The target is the flagellar protein FliT from Clostridium.

Target sequence: MIKEYLLKYKGLTEAIIVNIKNDLDAETLMQKRGEILVKLLEDTSFNKQEIKNTYIRLSLESLDKILKEEINNARERNKEAIKEMKLRKNANSAYVKNINSINIFNKKI

Starting nanobody, numbered sequentially along the chain: EVQLVESGGGLVQAGGSLRLSCVASGITFSMDTMAWYRQPPGNERDWVATIKKDYSSYADSVKGRFTVSRDNAKNTLYLQMNSLEPEDTATYYCWDIERDIWGQGTLVTVSS

Predicted structure:
Amino acid sequence: MIKEYLLKYKGLTEAIIVNIKNDLDAETLMQKRGEILVKLLEDTSFNKQEIKNTYIRLSLESLDKILKEEINNARERNKEAIKEMKLRKNANSAYVKNINSINIFNKKI
Amino acid sequence: EVQLVESGGGLVQAGGSLRLSCVASGITFSMDTMAWYRQPPGNERDWVATIKKDYSSYADSVKGRFTVSRDNAKNTLYLQMNSLEPEDTATYYCWDIERDIWGQGTLVTVSS
């Protein structure tokens, strides 16, 4: 069960990286990834040491760092778009809210 | 009933080519993130390629040799595999990531 969950976590992270790099929507995938983390961390029936060992074995720390970098790169791209909108006197708070959703996701990893 | 069915696997000599198909039934996957994974004998399932809309990405080990594509009219995902190596021997699976649906897999054996 732990290995199956972490293999799915890995696949979701790989797919999110692809979507973020190409400015595609990743909200559903991020939600599914977050649900796995909640299941693994809050269900006391799971052995915490086995979770840690499997996370290391699958090299998930380096993959999570790549995702964090790609979220930051997307944030920088969106900051430039927001700056251009402000110069045209059309501030779109919904656009900034989407950037913040990416940043909140980054805090959870 | 929702199913993904892979086909096109088989025995091929090193340097050869194969095209795998993944046909979806009971769903339309045109907006979904789709992926190919492979499981070498006795090993873990490894990522091969991912596609969403017109954007794709590949594992380093297959870049330049494999191409993922999609025909939305036929509800079919493809994996074109060129310059096959013995290390490409595996069962290949397609995955609809948003729906969390896997196919049954198709075996590719690459002989030296």

All structures and outcomes here are computed predictions, and no binding has been measured.

## Variant 1

Is W95Q/E98L, in the binder's CDR3, likely to strengthen binding?

Result: No, it probably weakens it greatly. In the starting design, W95 rests against target K8 and G11, while E98 touches target L29 and forms a backbone hydrogen bond with K32. The variant has no reliable modelled placement, and neither substitution can be blamed alone. The starting design remains the parent sequence.

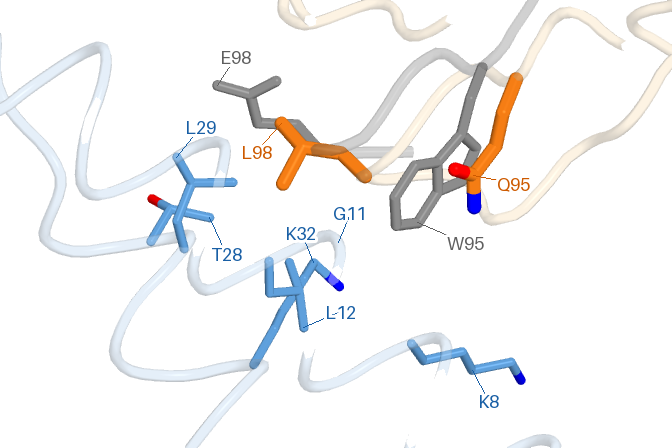
W95Q/E98L near target K8, G11, L29 and K32, with old side chains gray, new ones orange and target residues blue. Throughout, dashed lines are the polar contacts of just the one model drawn; the text follows the consensus of the predictions, so the two can differ.

## Variant 2

How would K52Y/E98M, in CDR2 and CDR3, change the interaction with the target?

Result: It is predicted to strengthen it. Y52 keeps the lysine's contacts with target N19 and L24. M98 gives up the backbone hydrogen bond but lies against target T28, L29 and K32, a patch that may suit a flexible nonpolar chain better than a charged one. Both substitutions enter the parent sequence.

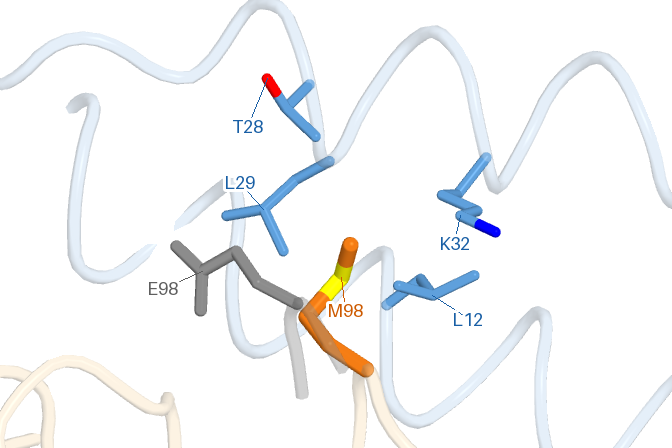
E98M beside target T28, L29 and K32.

## Variant 3

Suppose W95S/M98T were present in CDR3. Would the nanobody become a poorer binder?

Result: Yes, a much poorer one is predicted. No convincing complex emerges to replace the contacts of W95 with target K8 and G11, or of M98 with target T28, L29 and K32. Both replacements are small and polar, and may cover too little of these surfaces.

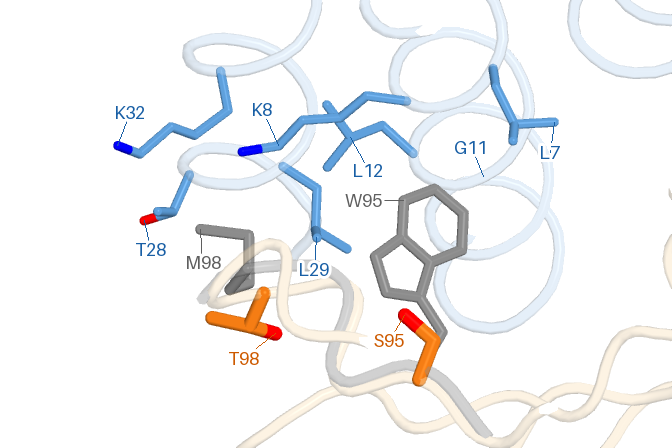
W95S/M98T laid onto the parent's pose, near target K8, G11, L29 and K32.

## Variant 4

Is T50L/W95H/I97V, spanning CDR2 and CDR3, likely to strengthen binding?

Result: No, it probably weakens it sharply. In the parent sequence, T50 meets target A15 and V18, W95 covers target K8 and G11, and I97 touches target L12. The variant's position is uncertain. Leucine adds bulk while histidine and valine remove it, which could upset the fit along this helix.

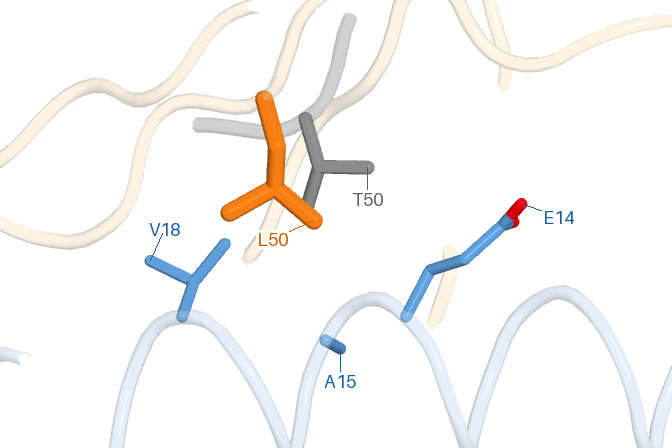
T50L beside target E14, A15 and V18.

## Variant 5

How would Y52K, in CDR2, change the interaction with the target?

Result: It is expected to weaken it. This lone reversion shows that tyrosine is favored in this background, so Y52 stays. Both residues touch target N19 and L24, and the contacts do not explain the difference. The ring may simply offer the leucine a broader surface.

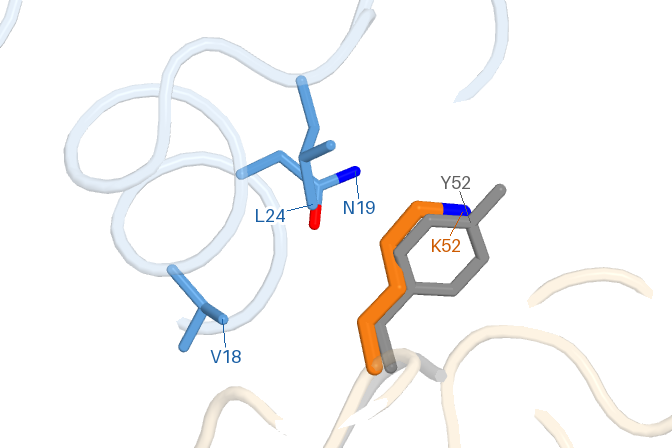
Y52K beside target V18, N19 and L24.

## Variant 6

Suppose CDR3 carried W95N/M98F. Would the nanobody bind more poorly?

Result: Yes, far more poorly, according to the prediction. The variant cannot be placed with confidence, so it is unclear whether phenylalanine could take over methionine's patch around target L29. Every variant lacking W95 so far fares badly, suggesting that its large ring fills the space over target G11, which has no side chain.

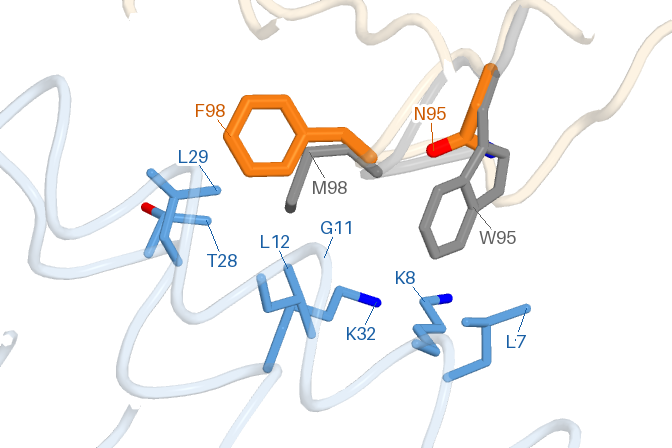
W95N/M98F laid onto the parent's pose, near target K8, G11, T28 and L29.

## Variant 7

Is T33Y/M98Y/D100Q, in CDR1 and CDR3, likely to strengthen binding?

Result: No, it probably weakens it severely. In the parent sequence, T33 only grazes target A15 and L29, M98 lies against target T28, L29 and K32, and D100 forms a salt bridge with target K8. The variant finds no dependable binding position. Crowding by two tyrosines and loss of the negative charge are both plausible causes.

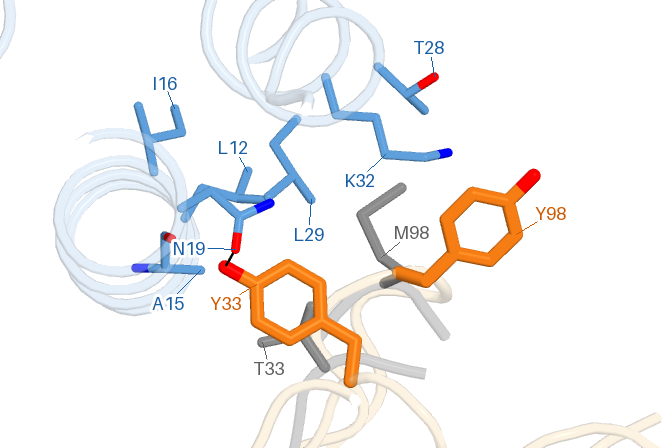
T33Y and M98Y near target A15, N19, L29 and K32.

## Variant 8

How would Y52K/K53L/M98D, in CDR2 and CDR3, change the interaction?

Result: It would weaken it greatly, as modelled. The parent's Y52 touches target N19 and L24, while K53 has no lasting contact, and the variant's own contacts are uncertain. Besides losing the tyrosine, it brings a short, charged aspartate to the position facing target L29, which may be costly.

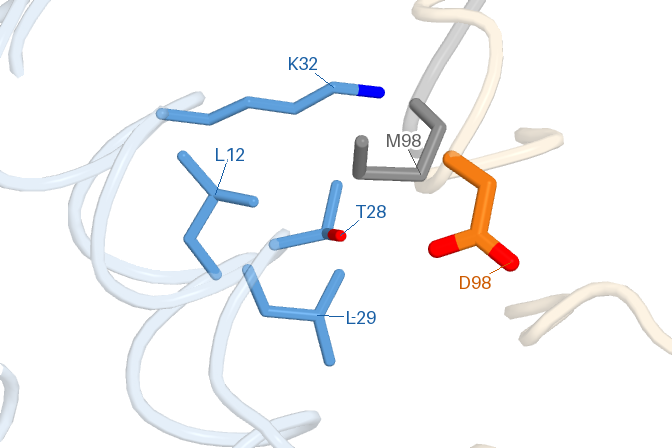
M98D beside target T28, L29 and K32.

## Variant 9

Suppose Y55M were present in CDR2. Would the nanobody become a poorer binder?

Result: Yes, a far poorer one is expected. Y55 sits against target N22 and L24, where a helix gives way to a loop, and this one substitution leaves the modelled complex unreliable. Methionine is also hydrophobic, so the site seems to need something more particular, perhaps a flat ring.

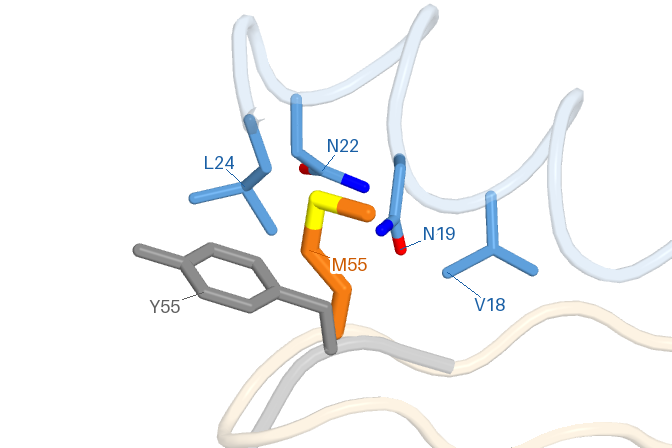
Y55M laid onto the parent's pose, near target N22 and L24.

## Variant 10

Is S57I/I97K, in CDR2 and CDR3, likely to strengthen binding?

Result: No, it probably weakens it a great deal. Binder S57 only brushes target V18, whereas I97 makes a hydrophobic contact with target L12. A lysine there could bury an unpaired charge, although the variant has no trustworthy placement and S57I may also contribute.

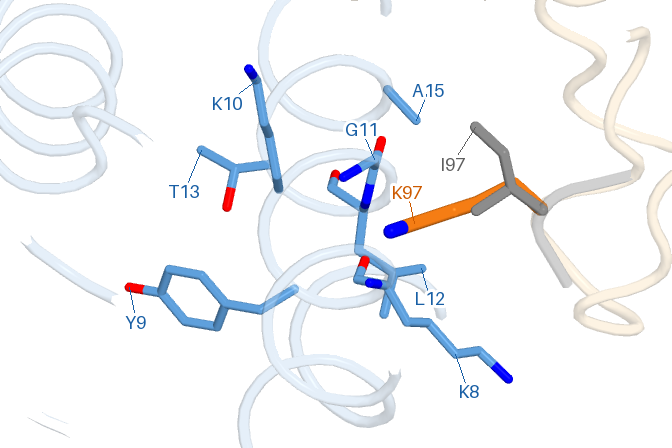
I97K laid onto the parent's pose, near target K8, G11 and L12.

## Variant 11

How would T50I/Y52L, both in CDR2, change the interaction?

Result: It is predicted to weaken it markedly. The parent's T50 contacts target A15 and V18, and its Y52 contacts target N19 and L24. With both hydroxyl-bearing residues made aliphatic, no clear binding arrangement emerges. Added hydrophobicity apparently does not ensure a better fit.

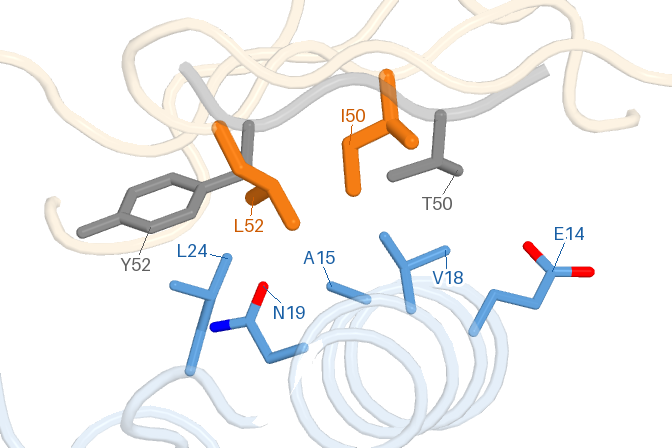
T50I/Y52L near target A15, V18, N19 and L24.

## Variant 12

Suppose CDR2 carried S57R. Would the nanobody become a poorer binder?

Result: No, a better one is predicted. Where serine hardly reaches target V18, arginine lies along target I17 and V18 and forms a salt bridge with E14. These gains seem to outweigh the nearby positive charge of target K21. S57R joins the parent sequence.

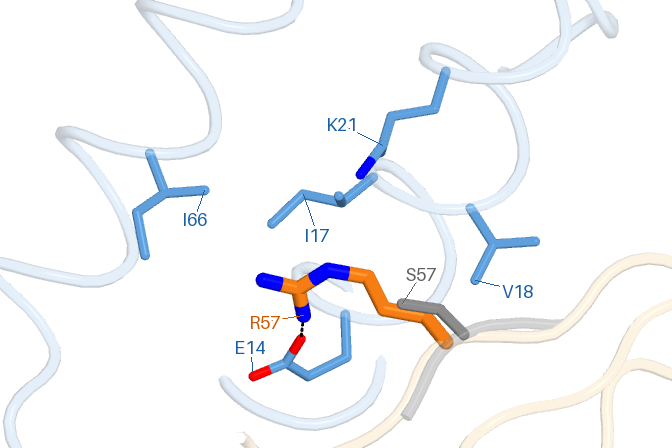
S57R beside target E14, I17, V18 and K21.

## Variant 13

Is T33N/Y52K/D54E, in CDR1 and CDR2, likely to strengthen binding?

Result: Yes, likely. N33 keeps threonine's contact with target A15 and adds a hydrogen bond to N19. K52 retains target L24 but loses N19, and position 54 has no stable contact before or after.

Elsewhere, binder W47, T50 and W102 gain contacts with target K10, E14 and K8, respectively, while binder T50, M98 and D100 lose their packing against target V18, K32 and K8. The new hydrogen bond may compensate for Y52K, which is unfavorable alone, but its effect is not isolated. All three substitutions are carried forward.

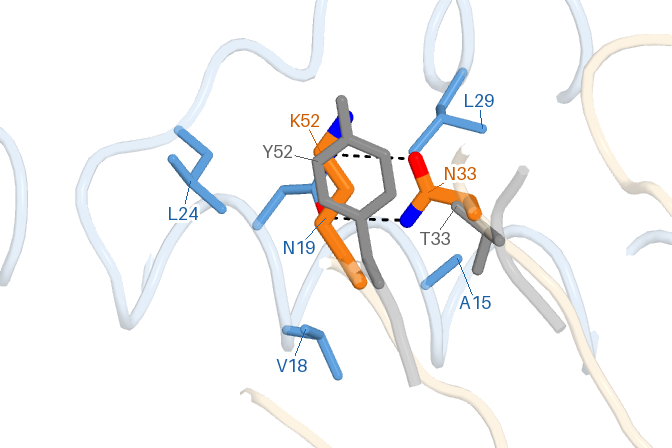
T33N and Y52K near target A15, N19 and L24.

## Variant 14

How would F29I, in CDR1, change the interaction with the target?

Result: It would likely weaken it. Neither residue makes steady contact with the target. Binder T50 shifts from target E14 to A15, and binder K52 and M98 regain packing against target N19 and K32. These changes do not explain the outcome, though F29 may support the loop's shape. F29 stays.

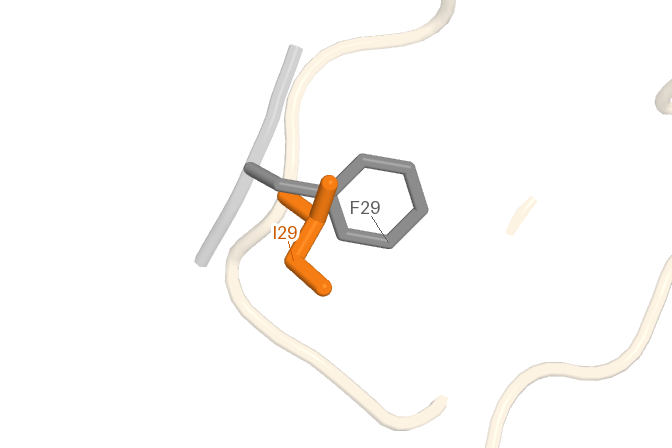
F29I, with no target residue close enough to be drawn.

## Variant 15

Suppose T50Q/R57N/I97T were present in CDR2 and CDR3. Would binding be poorer?

Result: Yes, it is predicted to be much poorer. In the parent sequence, T50 touches target E14, R57 pairs with that glutamate, and I97 meets target L12. The variant's placement is unresolved. Asparagine cannot supply the salt bridge and threonine offers less nonpolar surface than isoleucine, so several losses may add up.

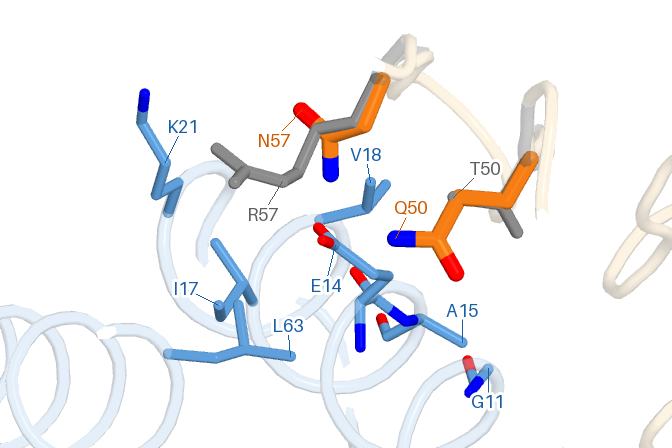
T50Q and R57N laid onto the parent's pose, near target E14, I17 and V18.

## Variant 16

Is K53L, in CDR2, likely to strengthen binding?

Result: Yes, that is the prediction. Both side chains touch target L24, but leucine is plausibly the better partner for this nonpolar loop residue. Binder E44, in the framework, also gains a contact with target K3. The outcome suggests that K53L is not the problem in variant 8, although the backgrounds differ. It joins the parent sequence.

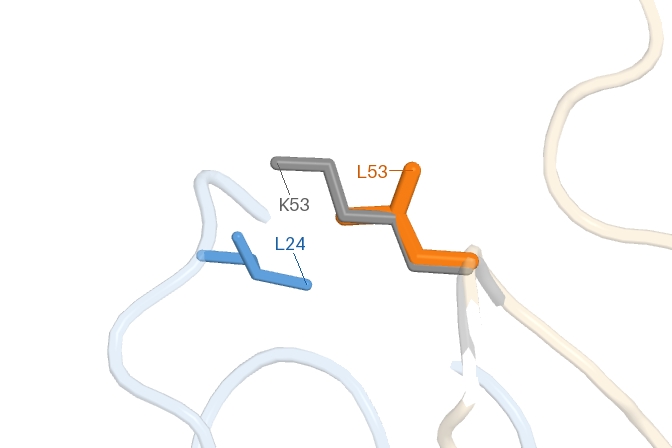
K53L beside target L24.

## Variant 17

How would T50W/M98N, in CDR2 and CDR3, change the interaction?

Result: It is expected to weaken it severely. The parent's T50 rests on target E14, while M98 touches target T28 and L29 and has a backbone hydrogen bond with K32. No credible complex is modelled for the variant. Tryptophan may be too large, asparagine too short and polar, or both.

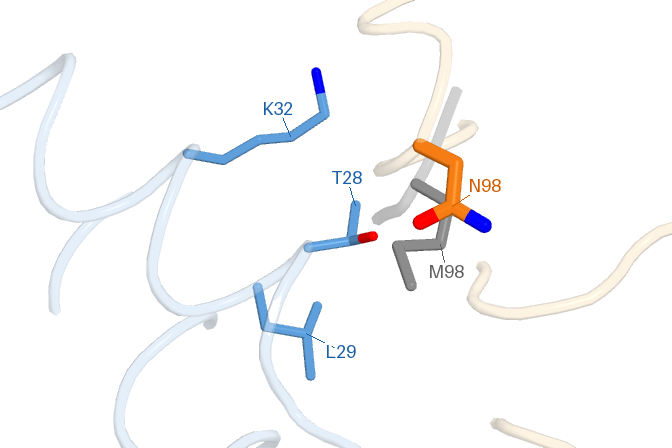
M98N beside target T28, L29 and K32.

## Variant 18

Suppose Y55T/M98Y were present in CDR2 and CDR3. Would the nanobody become a poorer binder?

Result: Yes, a much poorer one, as modelled. Y98 preserves methionine's contacts. T55 keeps target N22, adds a hydrogen bond to it and touches V18, but loses L24. Binder E44 gains a salt bridge with target K3, and binder T50 and K52 pick up target A15 and N19. Given variant 9, losing the ring against L24 is a plausible cause despite these gains, though M98Y may share the blame.

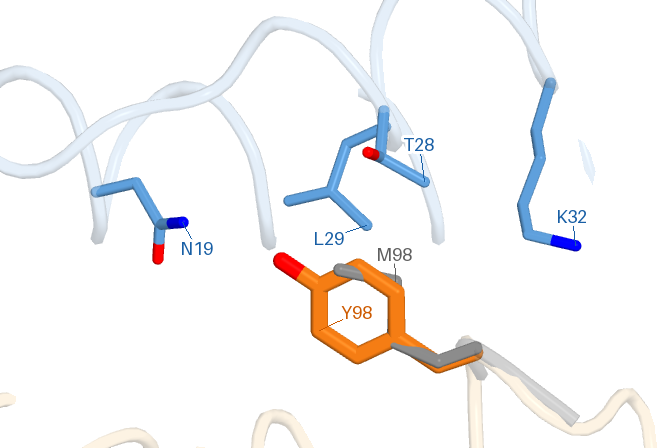
M98Y near target T28, L29 and K32.

## What this target wants from a binder

The best design is variant 16, which carries T33N/K53L/D54E/S57R/E98M and is predicted to bind far better than the start, with a confidently modelled interface.

Final sequence: EVQLVESGGGLVQAGGSLRLSCVASGITFSMDNMAWYRQPPGNERDWVATIKLEYSRYADSVKGRFTVSRDNAKNTLYLQMNSLEPEDTATYYCWDIMRDIWGQGTLVTVSS

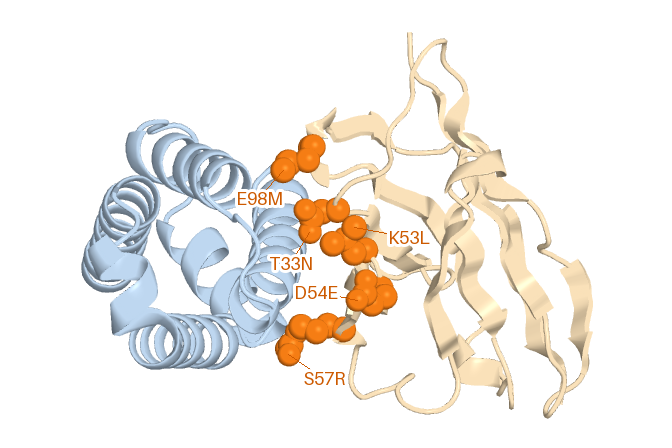
The final complex, with the target pale blue, the binder pale orange and side chains that differ from the start as orange spheres.

Along the target helix bearing K8 to V18, the predictions favor a long, positive side chain at binder position 57 to reach target E14. They also appear to favor a large aromatic at 95, a hydrophobic residue at 97, a compact one at 50, a hydrogen-bonding one at 33 and an acid at 100, though these positions change only alongside others. Framework residues Y37, E44, D46, W47 and W102 add further contacts.

Around target L24, the predictions favor nonpolar and aromatic surface from binder L53 and Y55. Tyrosine beats lysine at 52 in a direct comparison, yet lysine is accommodated alongside N33 and E54. Near target T28 and L29, flexible methionine appears to suit position 98.

The clearest changes to avoid are Y55M and F29I, each predicted to weaken binding alone. Combinations that shrink W95, enlarge T50, make I97 polar or replace M98 are also consistently disfavored.